# Side-chain substitutions in a minibinder against an archaeal phosphoglycolate phosphatase

The target is phosphoglycolate phosphatase from Archaea, possibly a single domain of it. Its site comprises the N-terminal strands and loops, which offer backbone hydrogen bonds and hydrophobic side chains, and a neighbouring, largely helical surface rich in charged residues.

Target sequence: MILEGEIVAGGSTRAEVEQILDKIIPVEKRNFVYVFRLRGGENMLRQVRKSGNGIKVFSFDVDGTLVSMRFADCVWLQGIPEAYAAKEGVSFEQAFDFVKSEYDKIGDNRVEWYRMDYWLQKFGLSTTREELFGKYKGEVEIYEEVESVLKVLKAEGFKLVISSNAAIEFVEFQIRPIRKYFSLVFSATSDFGEVKKSNGFYARVCEIADVKPHEVVHIGDHWVFDFVNPREIGMTAYFLDRGRKRGRGRSGSGNVKNEEFVISDLKEILDKEVSGGN

Starting minibinder, 92 residues: SFSDSDYVLLQVPPELHDRIARVLQRKYGFSREKVELVMRLGFEILVEAETGRPVDYMEEELGRKSEEEAERLRRDVKKFLIEYARLVRESR

Modelled complex:
């Protein structure tokens, strides 16, 4: 547990606990004492109910899971090449080919690939991240079932977190309408300087969220980053394939190893982990 | 247990409290006021994790801010959580 502190008193009112503070904590130590107001016991009931399967936290990828790729693709593959074309006086097609080639030289194994400021500087562009995001704000698309699923999970007492490779600025901008459902938002590249959501990344998420891996369900649309890696540290993970028809195997031969952990939309998580997974 | 209380007192080890405050000042350049706010909000998150009961102050504080200000504050609180977790690990 990372709290490394002690709840030393409680009461029904702030005045009650402050009177206790005055009695039991020397004046010179009061700078190390915090008073917190806790909400009513609703969460205690929900916490008891959900403990039947031991899951406490749902972790979500963002791009391709909560939101479509449209916004990110527009920023990276339309907005930046357009700015480059304008700067250099070349056609969009020439700018796109060059920009894409430069992206591919770095590759997604490098943290720089994810950092918009790196590319704005490298290409000498005067546009800002804020201007590009504003231009394509209308392309942000949250999948239709997402908010209803998040509402149910939160109402059942689960904590919801985000675990993404994307730069934190992309994540925060795209999730603004649903941010209220998430306790914590992690970006491997922005918070830890890492890529590919390694086993080490997921271990840090567990540590900061104060949970064990087996108490976490992770959902995302990348086989390695969102399925293999979280499972290797003991999480439950679902591979989300929004492009397939519901409930079908991953191979054409009917070899369906792990098929129970392949889903086509987030509503399936409710059947598997809330209403039917007990 | 304090699970039935509406208010709780958290006592933090003084040396750990001072160490994390110094890290926030040195590494991120936070003002004294920012350090106090970020640490309080960070400890509220940790208390919520420990007790299983939601904390009101974080949502009230964020509700008074623009989206961009709220995003910045959330990132700063996350910096606290990351650094505090590291200091706790190192103390073991």
């Amino acid at each position: 547990m990372i709290l490394e502190g002690e709840i030393v008193a409680g009461g029904s009112t702030r005045a009650e606990v402050e009177q206790i503070l005055d009695k039991i904590i020397p004046v010179e130590k009061r700078n190390f004492v915090y008073v917190f107001r806790l909400r009513g016991g609703e969460n205690m009931l929900r916490q008891v109910r959900k403990s039947g399967n031991g899951i406490k936290v749902f972790s979500f990828d963002v791009d391709g899971t909560l939101v479509s790729m449209r916004f990110a693709d527009c920023v990276w593959l339309q907005g930046i090449p357009e700015a480059y074309a304008a700067k250099e006086g070349v056609s969009f097609e020439q700018a796109f080919d060059f920009v894409k080639s430069e992206y591919d030289k770095i590759g997604d194994n490098r943290v720089e690939w994810y950092r918009m400021d790196y590319w704005l500087q490298k290409f000498g562009l005067s546009t800002t991240r804020e201007e590009l995001f504003g231009k394509y704000k209308g392309e942000v698309e949250i999948y239709e079932e997402v908010e209803s699923v998040l509402k149910v999970l939160k109402a059942e007492g689960f904590k919801l977190v985000i675990s993404s490779n994307a730069a934190i600025e992309f994540v925060e901008f795209q999730i603004r309408p649903i941010r209220k459902y998430f306790s914590l938002v992690f970006s491997a590249t922005s918070d830890f300087g890492e890529v590919k959501k390694s086993n080490g990344f997921y271990a840090r998420v567990c540590e900061i969220a104060d949970v064990k891996p087996h108490e976490v369900v992770h959902i995302g649309d990348h086989w390695v980053f969102d399925f293999v890696n979280p499972r290797e540290i003991g999480m439950t993970a679902y591979f989300l394939d929004r492009g397939r028809k519901r409930g079908r195997g991953r191979s054409g031969s009917g070899n369906v190893k792990n098929e129970e952990f392949v889903i086509s939309d987030l509503k399936e998580i409710l059947d598997k982990e809330v209403s039917g997974g007990n | 247990s304090f699970s039935d209380s509406d208010y709780v007192l958290l006592q933090v080890p003084p040396e750990l409290h001072d160490r994390i405050a110094r890290v926030l000042q040195r590494k991120y350049g936070f003002s004294r006021e920012k350090v106090e706010l970020v640490m309080r909000l960070g400890f509220e998150i940790l208390v919520e994790a420990e007790t299983g009961r939601p904390v009101d102050y974080m949502e009230e504080e964020l509700g008074r801010k623009s989206e961009e200000e709220a995003e910045r504050l959330r990132r700063d609180v996350k910096k606290f959580l990351i650094e505090y977790a590291r200091l706790v690990r190192e103390s073991r």

All structures and binding outcomes here are computed predictions, not measurements. Each round alters the working design, the best so far, and substitutions are carried forward only when they improve on it. Substituted positions always belong to the binder.

## Round 1: Y7->F/K78->E

The Y7->F/K78->E variant is predicted to bind the target far worse than the starting design. In the binder's first strand, Y7 lies against target S12, T13, R14, V17 and R37. In helix 4, K78 forms a salt bridge with target D191 and a hydrogen bond to the target's V185 backbone. The variant cannot be placed reliably, so its contacts are unknown. Glutamate plausibly repels D191, although the lost tyrosine hydroxyl may also matter.

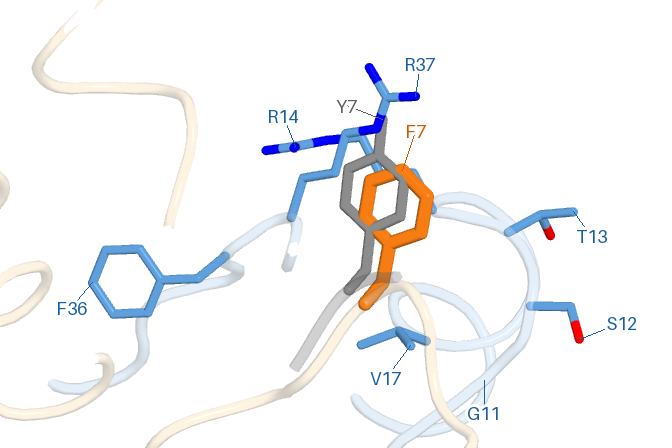
Y7->F, with the old side chain in gray, the new one in orange, and target residues including R14, V17 and R37 in blue. Here and below, any dashes link polar atoms that lie close in one sampled model; the discussion ignores those that don't recur across predictions.

## Round 2: A85->N

The A85->N variant is expected to bind much less tightly than the working design. A85, in helix 4, rests against target I2 and E207, and with asparagine the complex has no dependable arrangement. A larger, polar side chain may fit this space poorly, and asparagine also favors helices less than alanine does.

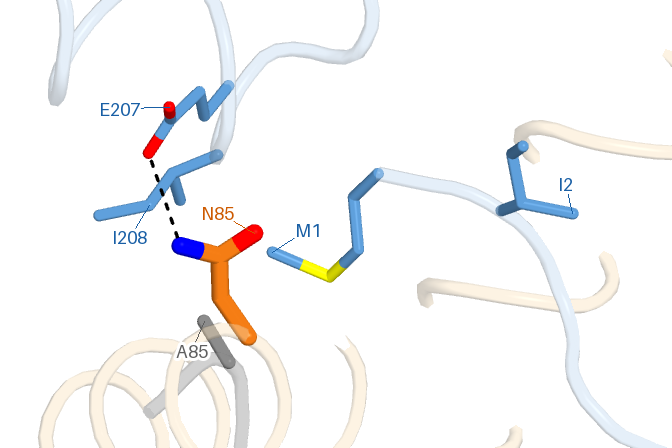
A85->N beside target M1, I2, E207 and I208.

## Round 3: R53->W/Y84->K

The predicted affinity conferred by R53->W/Y84->K roughly equals that of the working design. At loop position 53, tryptophan gives up a hydrogen bond to the target's R39 backbone, keeps contact with target L38, and reaches target G40 and M44. In helix 4, K84 only grazes target L3, losing the tyrosine's hydrogen bond to its backbone. The changes may be individually harmless or may cancel out.

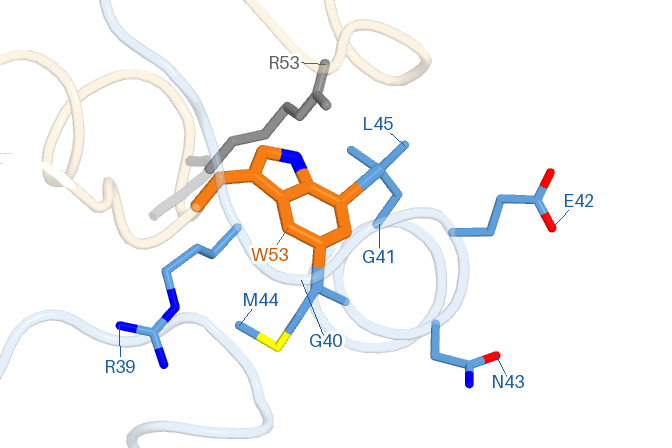
R53->W alongside target residues R39 to L45.

## Round 4: E44->A/I82->L

Predicted binding with E44->A/I82->L worsens. Position 44, in helix 2, touches target F36 before and after. In helix 4, I82 meets target D191, F192 and I208, whereas leucine misses I208. The salt bridge from binder R75 to target E172 also disappears. Leucine's different branching may unsettle this helix, though neither substitution is tested alone.

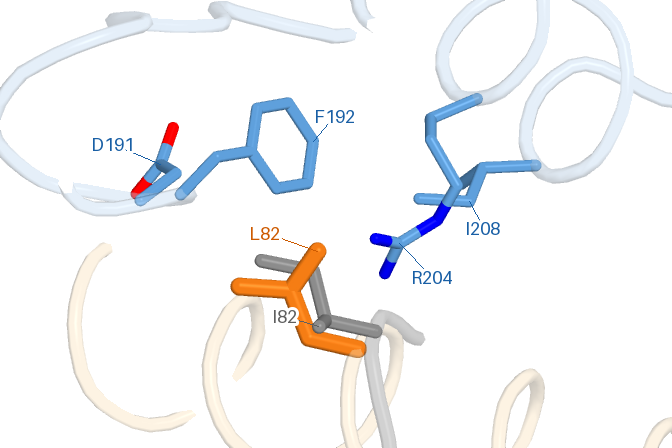
I82->L among target D191, F192, R204 and I208.

## Round 5: R53->V

For R53->V, computed binding to the target is steady. Valine stays against target L38 but cannot make arginine's hydrogen bond to the target's R39 backbone. As with tryptophan, this suggests that the loop position needs neither that bond nor a positive charge.

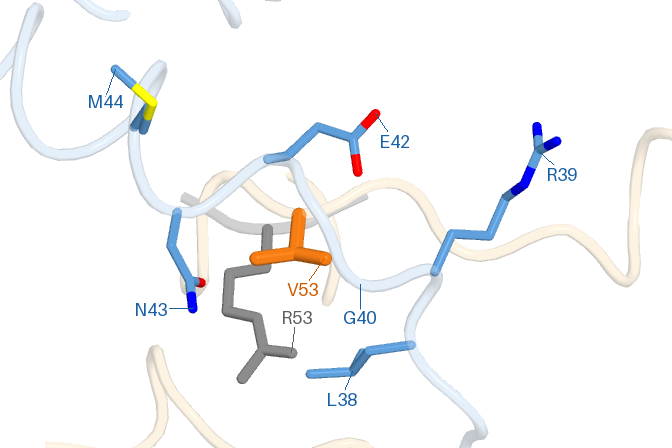
R53->V near target L38, R39, G40 and M44.

## Round 6: E44->K/R92->T

The E44->K/R92->T variant is predicted to bind the target far worse. K44 retains the contact with target F36. The binder's terminal R92 forms a salt bridge with target E4 and a hydrogen bond to the target's M1 backbone, while threonine makes no lasting contact. Binder Y84 also loses its hydrogen bond to target L3. A loosened hold on the target's N-terminus is a likely explanation, though K44 may contribute.

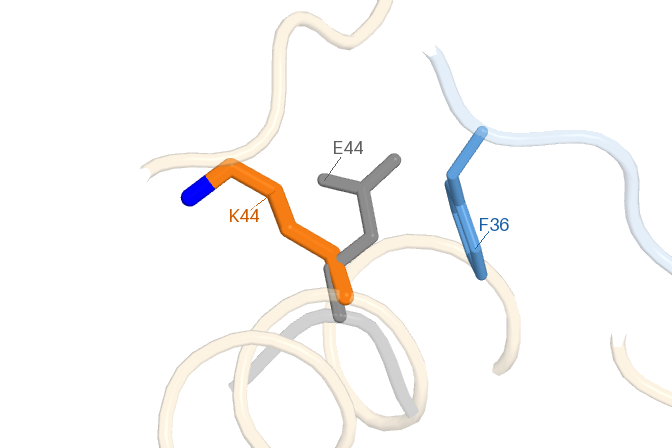
E44->K next to target F36.

## Round 7: E50->T/R89->N

The E50->T/R89->N variant is modelled as binding much less tightly than the working design. In helix 2, T50 touches target L3 as glutamate does. In helix 4, N89 replaces a salt bridge to target E207 with a hydrogen bond. Binder Y84 also shifts from target L3 toward M1 and I2. The lost charge pair, this rearrangement, or both could account for the decline.

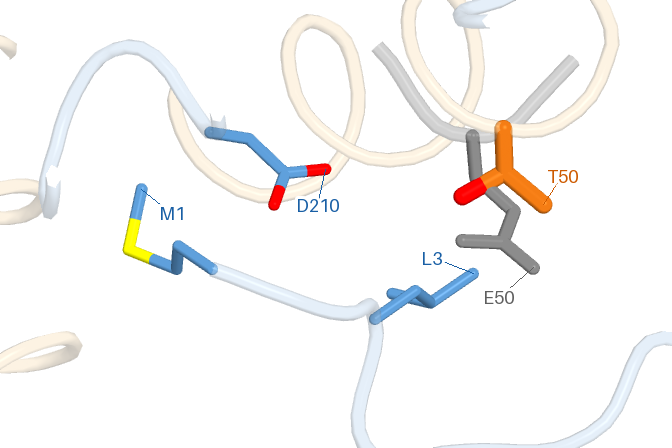
E50->T with target M1, L3 and D210.

## Round 8: E44->R/V88->A

The computed affinity conferred by E44->R/V88->A about matches that of the working design. R44 still lies against target F36, as every residue tried there does, so this contact seems indifferent to charge. Shortening V88 in helix 4 removes its contact with target E4, at no evident net cost in this pairing.

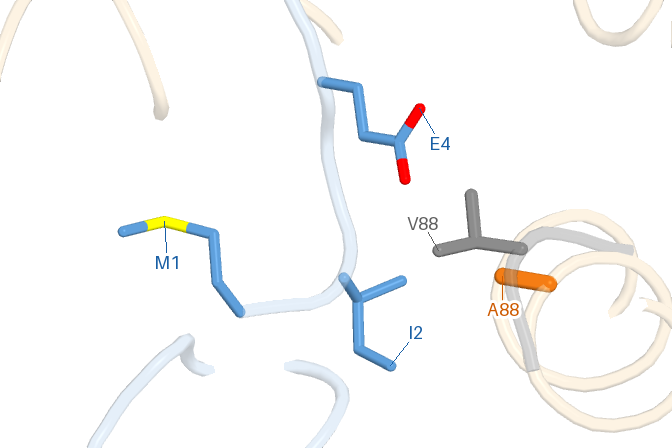
V88->A near target M1, I2 and E4.

## Round 9: R74->Y

Predicted binding with R74->Y improves. R74, in helix 4, sits against target R179, bringing like charges together. Tyrosine is neutral and instead donates a hydrogen bond to the target's V185 backbone. Further away, binder V8 gains contact with target F36, and binder D56 pairs its backbone with target R37. Exchanging repulsion for a hydrogen bond probably underlies the gain. R74->Y enters the working design.

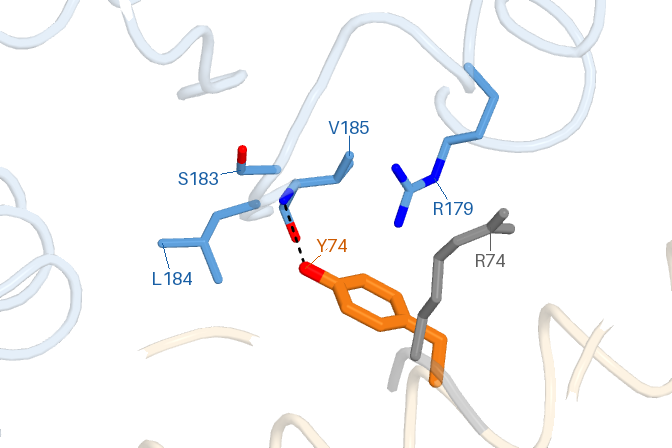
R74->Y beside target R179, S183, L184 and V185.

## Round 10: V12->W/R92->Y

For V12->W/R92->Y, expected binding is lower than for the new working design. In the loop after the binder's first strand, W12 keeps valine's contacts with target F32 and Y34 and adds L3, E4, G5 and F36. Y92, however, loses the salt bridge to target E4 and finds no stable partner. The parallel with round 6 points to the loss of R92, although tryptophan may also crowd its site.

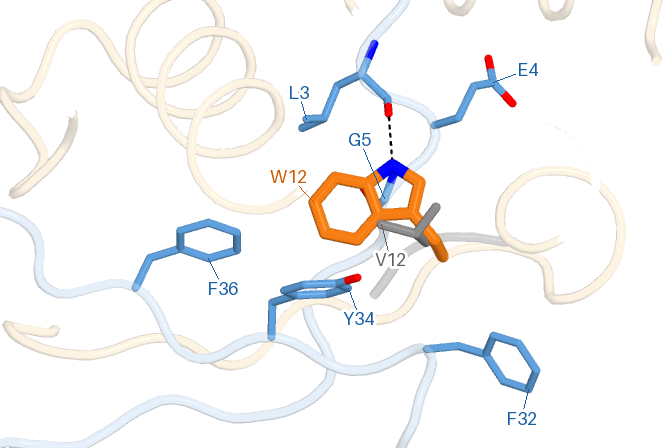
V12->W among target L3, E4, G5, F32, Y34 and F36.

## Round 11: A49->M/V55->A

The A49->M/V55->A variant is predicted to bind the target better. A49, in helix 2, scarcely reaches target K159, whereas methionine extends across K159, S183, L184 and A209. In the following loop, A55 gives up valine's contact with target F36 and only brushes R37 and L38, while binder E59 gains a salt bridge to target R39. Flexible, nonpolar methionine plausibly fills unused space, but the smaller loop residue may help too. Both substitutions join R74->Y in the working design.

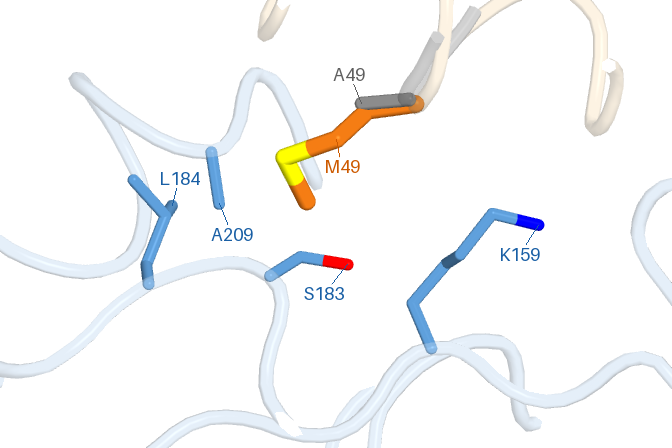
A49->M with target K159, S183, L184 and A209.

## Round 12: E44->A/R89->K

The E44->A/R89->K variant is expected to bind about as tightly as the working design. A44 remains in contact with target F36, and K89 preserves the salt bridge to target E207 that asparagine loses in round 7. Positive charge thus seems to be what position 89 needs. The tolerance of A44 here also makes I82->L the likelier cause of the decline in round 4.

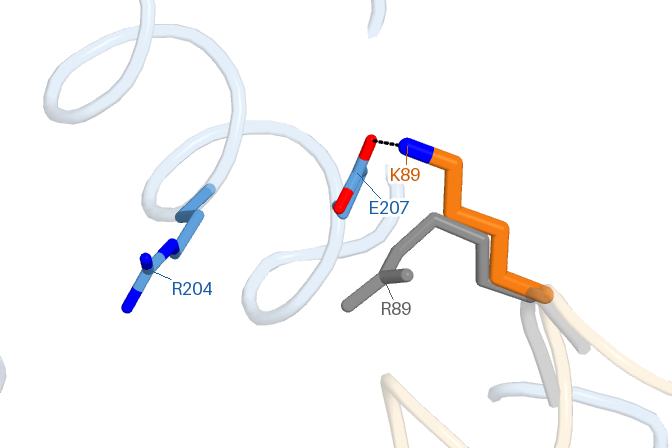
R89->K near target R204 and E207.

## Round 13: L10->Y

The modelled affinity conferred by L10->Y is about level with that of the working design. In the binder's first strand, tyrosine keeps the backbone pairing with target Y34 and the contacts with G5, E6 and F36, and also leans on target I7 and Y34. Binder L46 meanwhile loses target I2 and L3, which may offset the ring's extra reach.

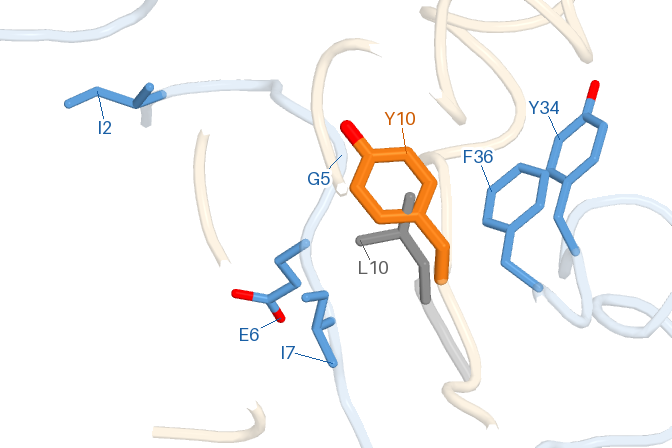
L10->Y among target G5, E6, I7, Y34 and F36.

## Round 14: L10->Y/Q11->R

Predicted binding with L10->Y/Q11->R holds. Y10 behaves as it does alone. Its neighbour R11 reproduces glutamine's backbone hydrogen bond with target E6 and its contacts with target V8 and V33. Position 11 probably acts largely through its backbone, so the added charge makes little difference.

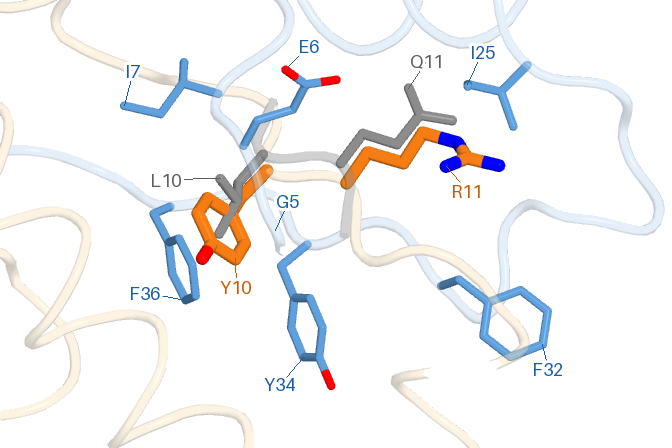
L10->Y/Q11->R with target E6, I7, I25, F32, Y34 and F36.

## Round 15: I45->F

For I45->F, computed binding to the target is lower. I45, in helix 2, makes only glancing contact with target S183 and L184. Phenylalanine settles against target L184 and A209, but binder M49 loses S183 and L184. The rigid ring appears to compete for the surface that methionine, one helical turn away, already covers.

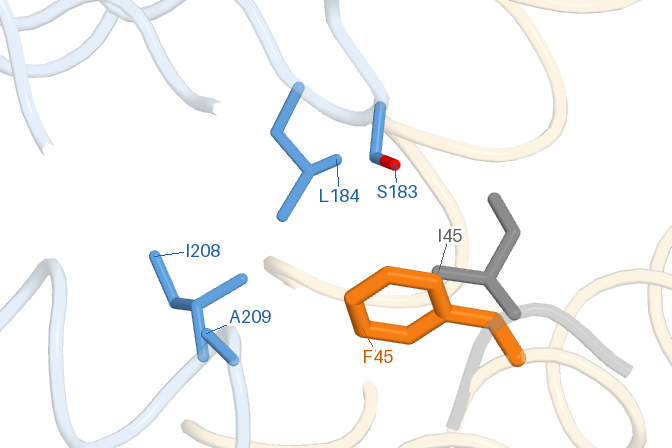
I45->F beside target S183, L184, I208 and A209.

## The final design and what the target favors

The best design carries A49->M/V55->A/R74->Y. Its interface is modelled with confidence, and it is predicted to bind far better than the starting design.

Final sequence: SFSDSDYVLLQVPPELHDRIARVLQRKYGFSREKVELVMRLGFEILVEMETGRPADYMEEELGRKSEEEAERLYRDVKKFLIEYARLVRESR

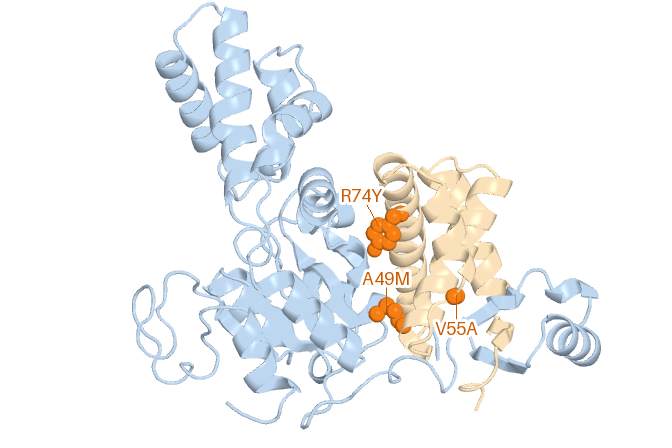
The whole final complex, with the target in pale blue, the binder in pale orange, and the side chains that differ from the start as orange spheres.

The predictions favor a binder whose residues 6 to 12 pair their backbone with the target's N-terminal strands, with hydrophobic side chains covering target Y34 and F36. Along helix 4 and the terminus, they favor positive residues at 78, 89 and 92, facing target D191, E207 and E4, although this evidence comes from paired substitutions. They also prefer neutral tyrosine at 74, small alanine at 85 and probably isoleucine at 82. Methionine at 49, spanning target K159, L184 and A209, is favored together with alanine at 55.

Binder positions 10, 11 and 53, and probably 44, accept other side chains without predicted gain. The predictions argue against placing like charges across the interface, removing the salt bridges of the binder's C-terminal region, putting asparagine at 85, or adding bulk at 45 where M49 already covers the target.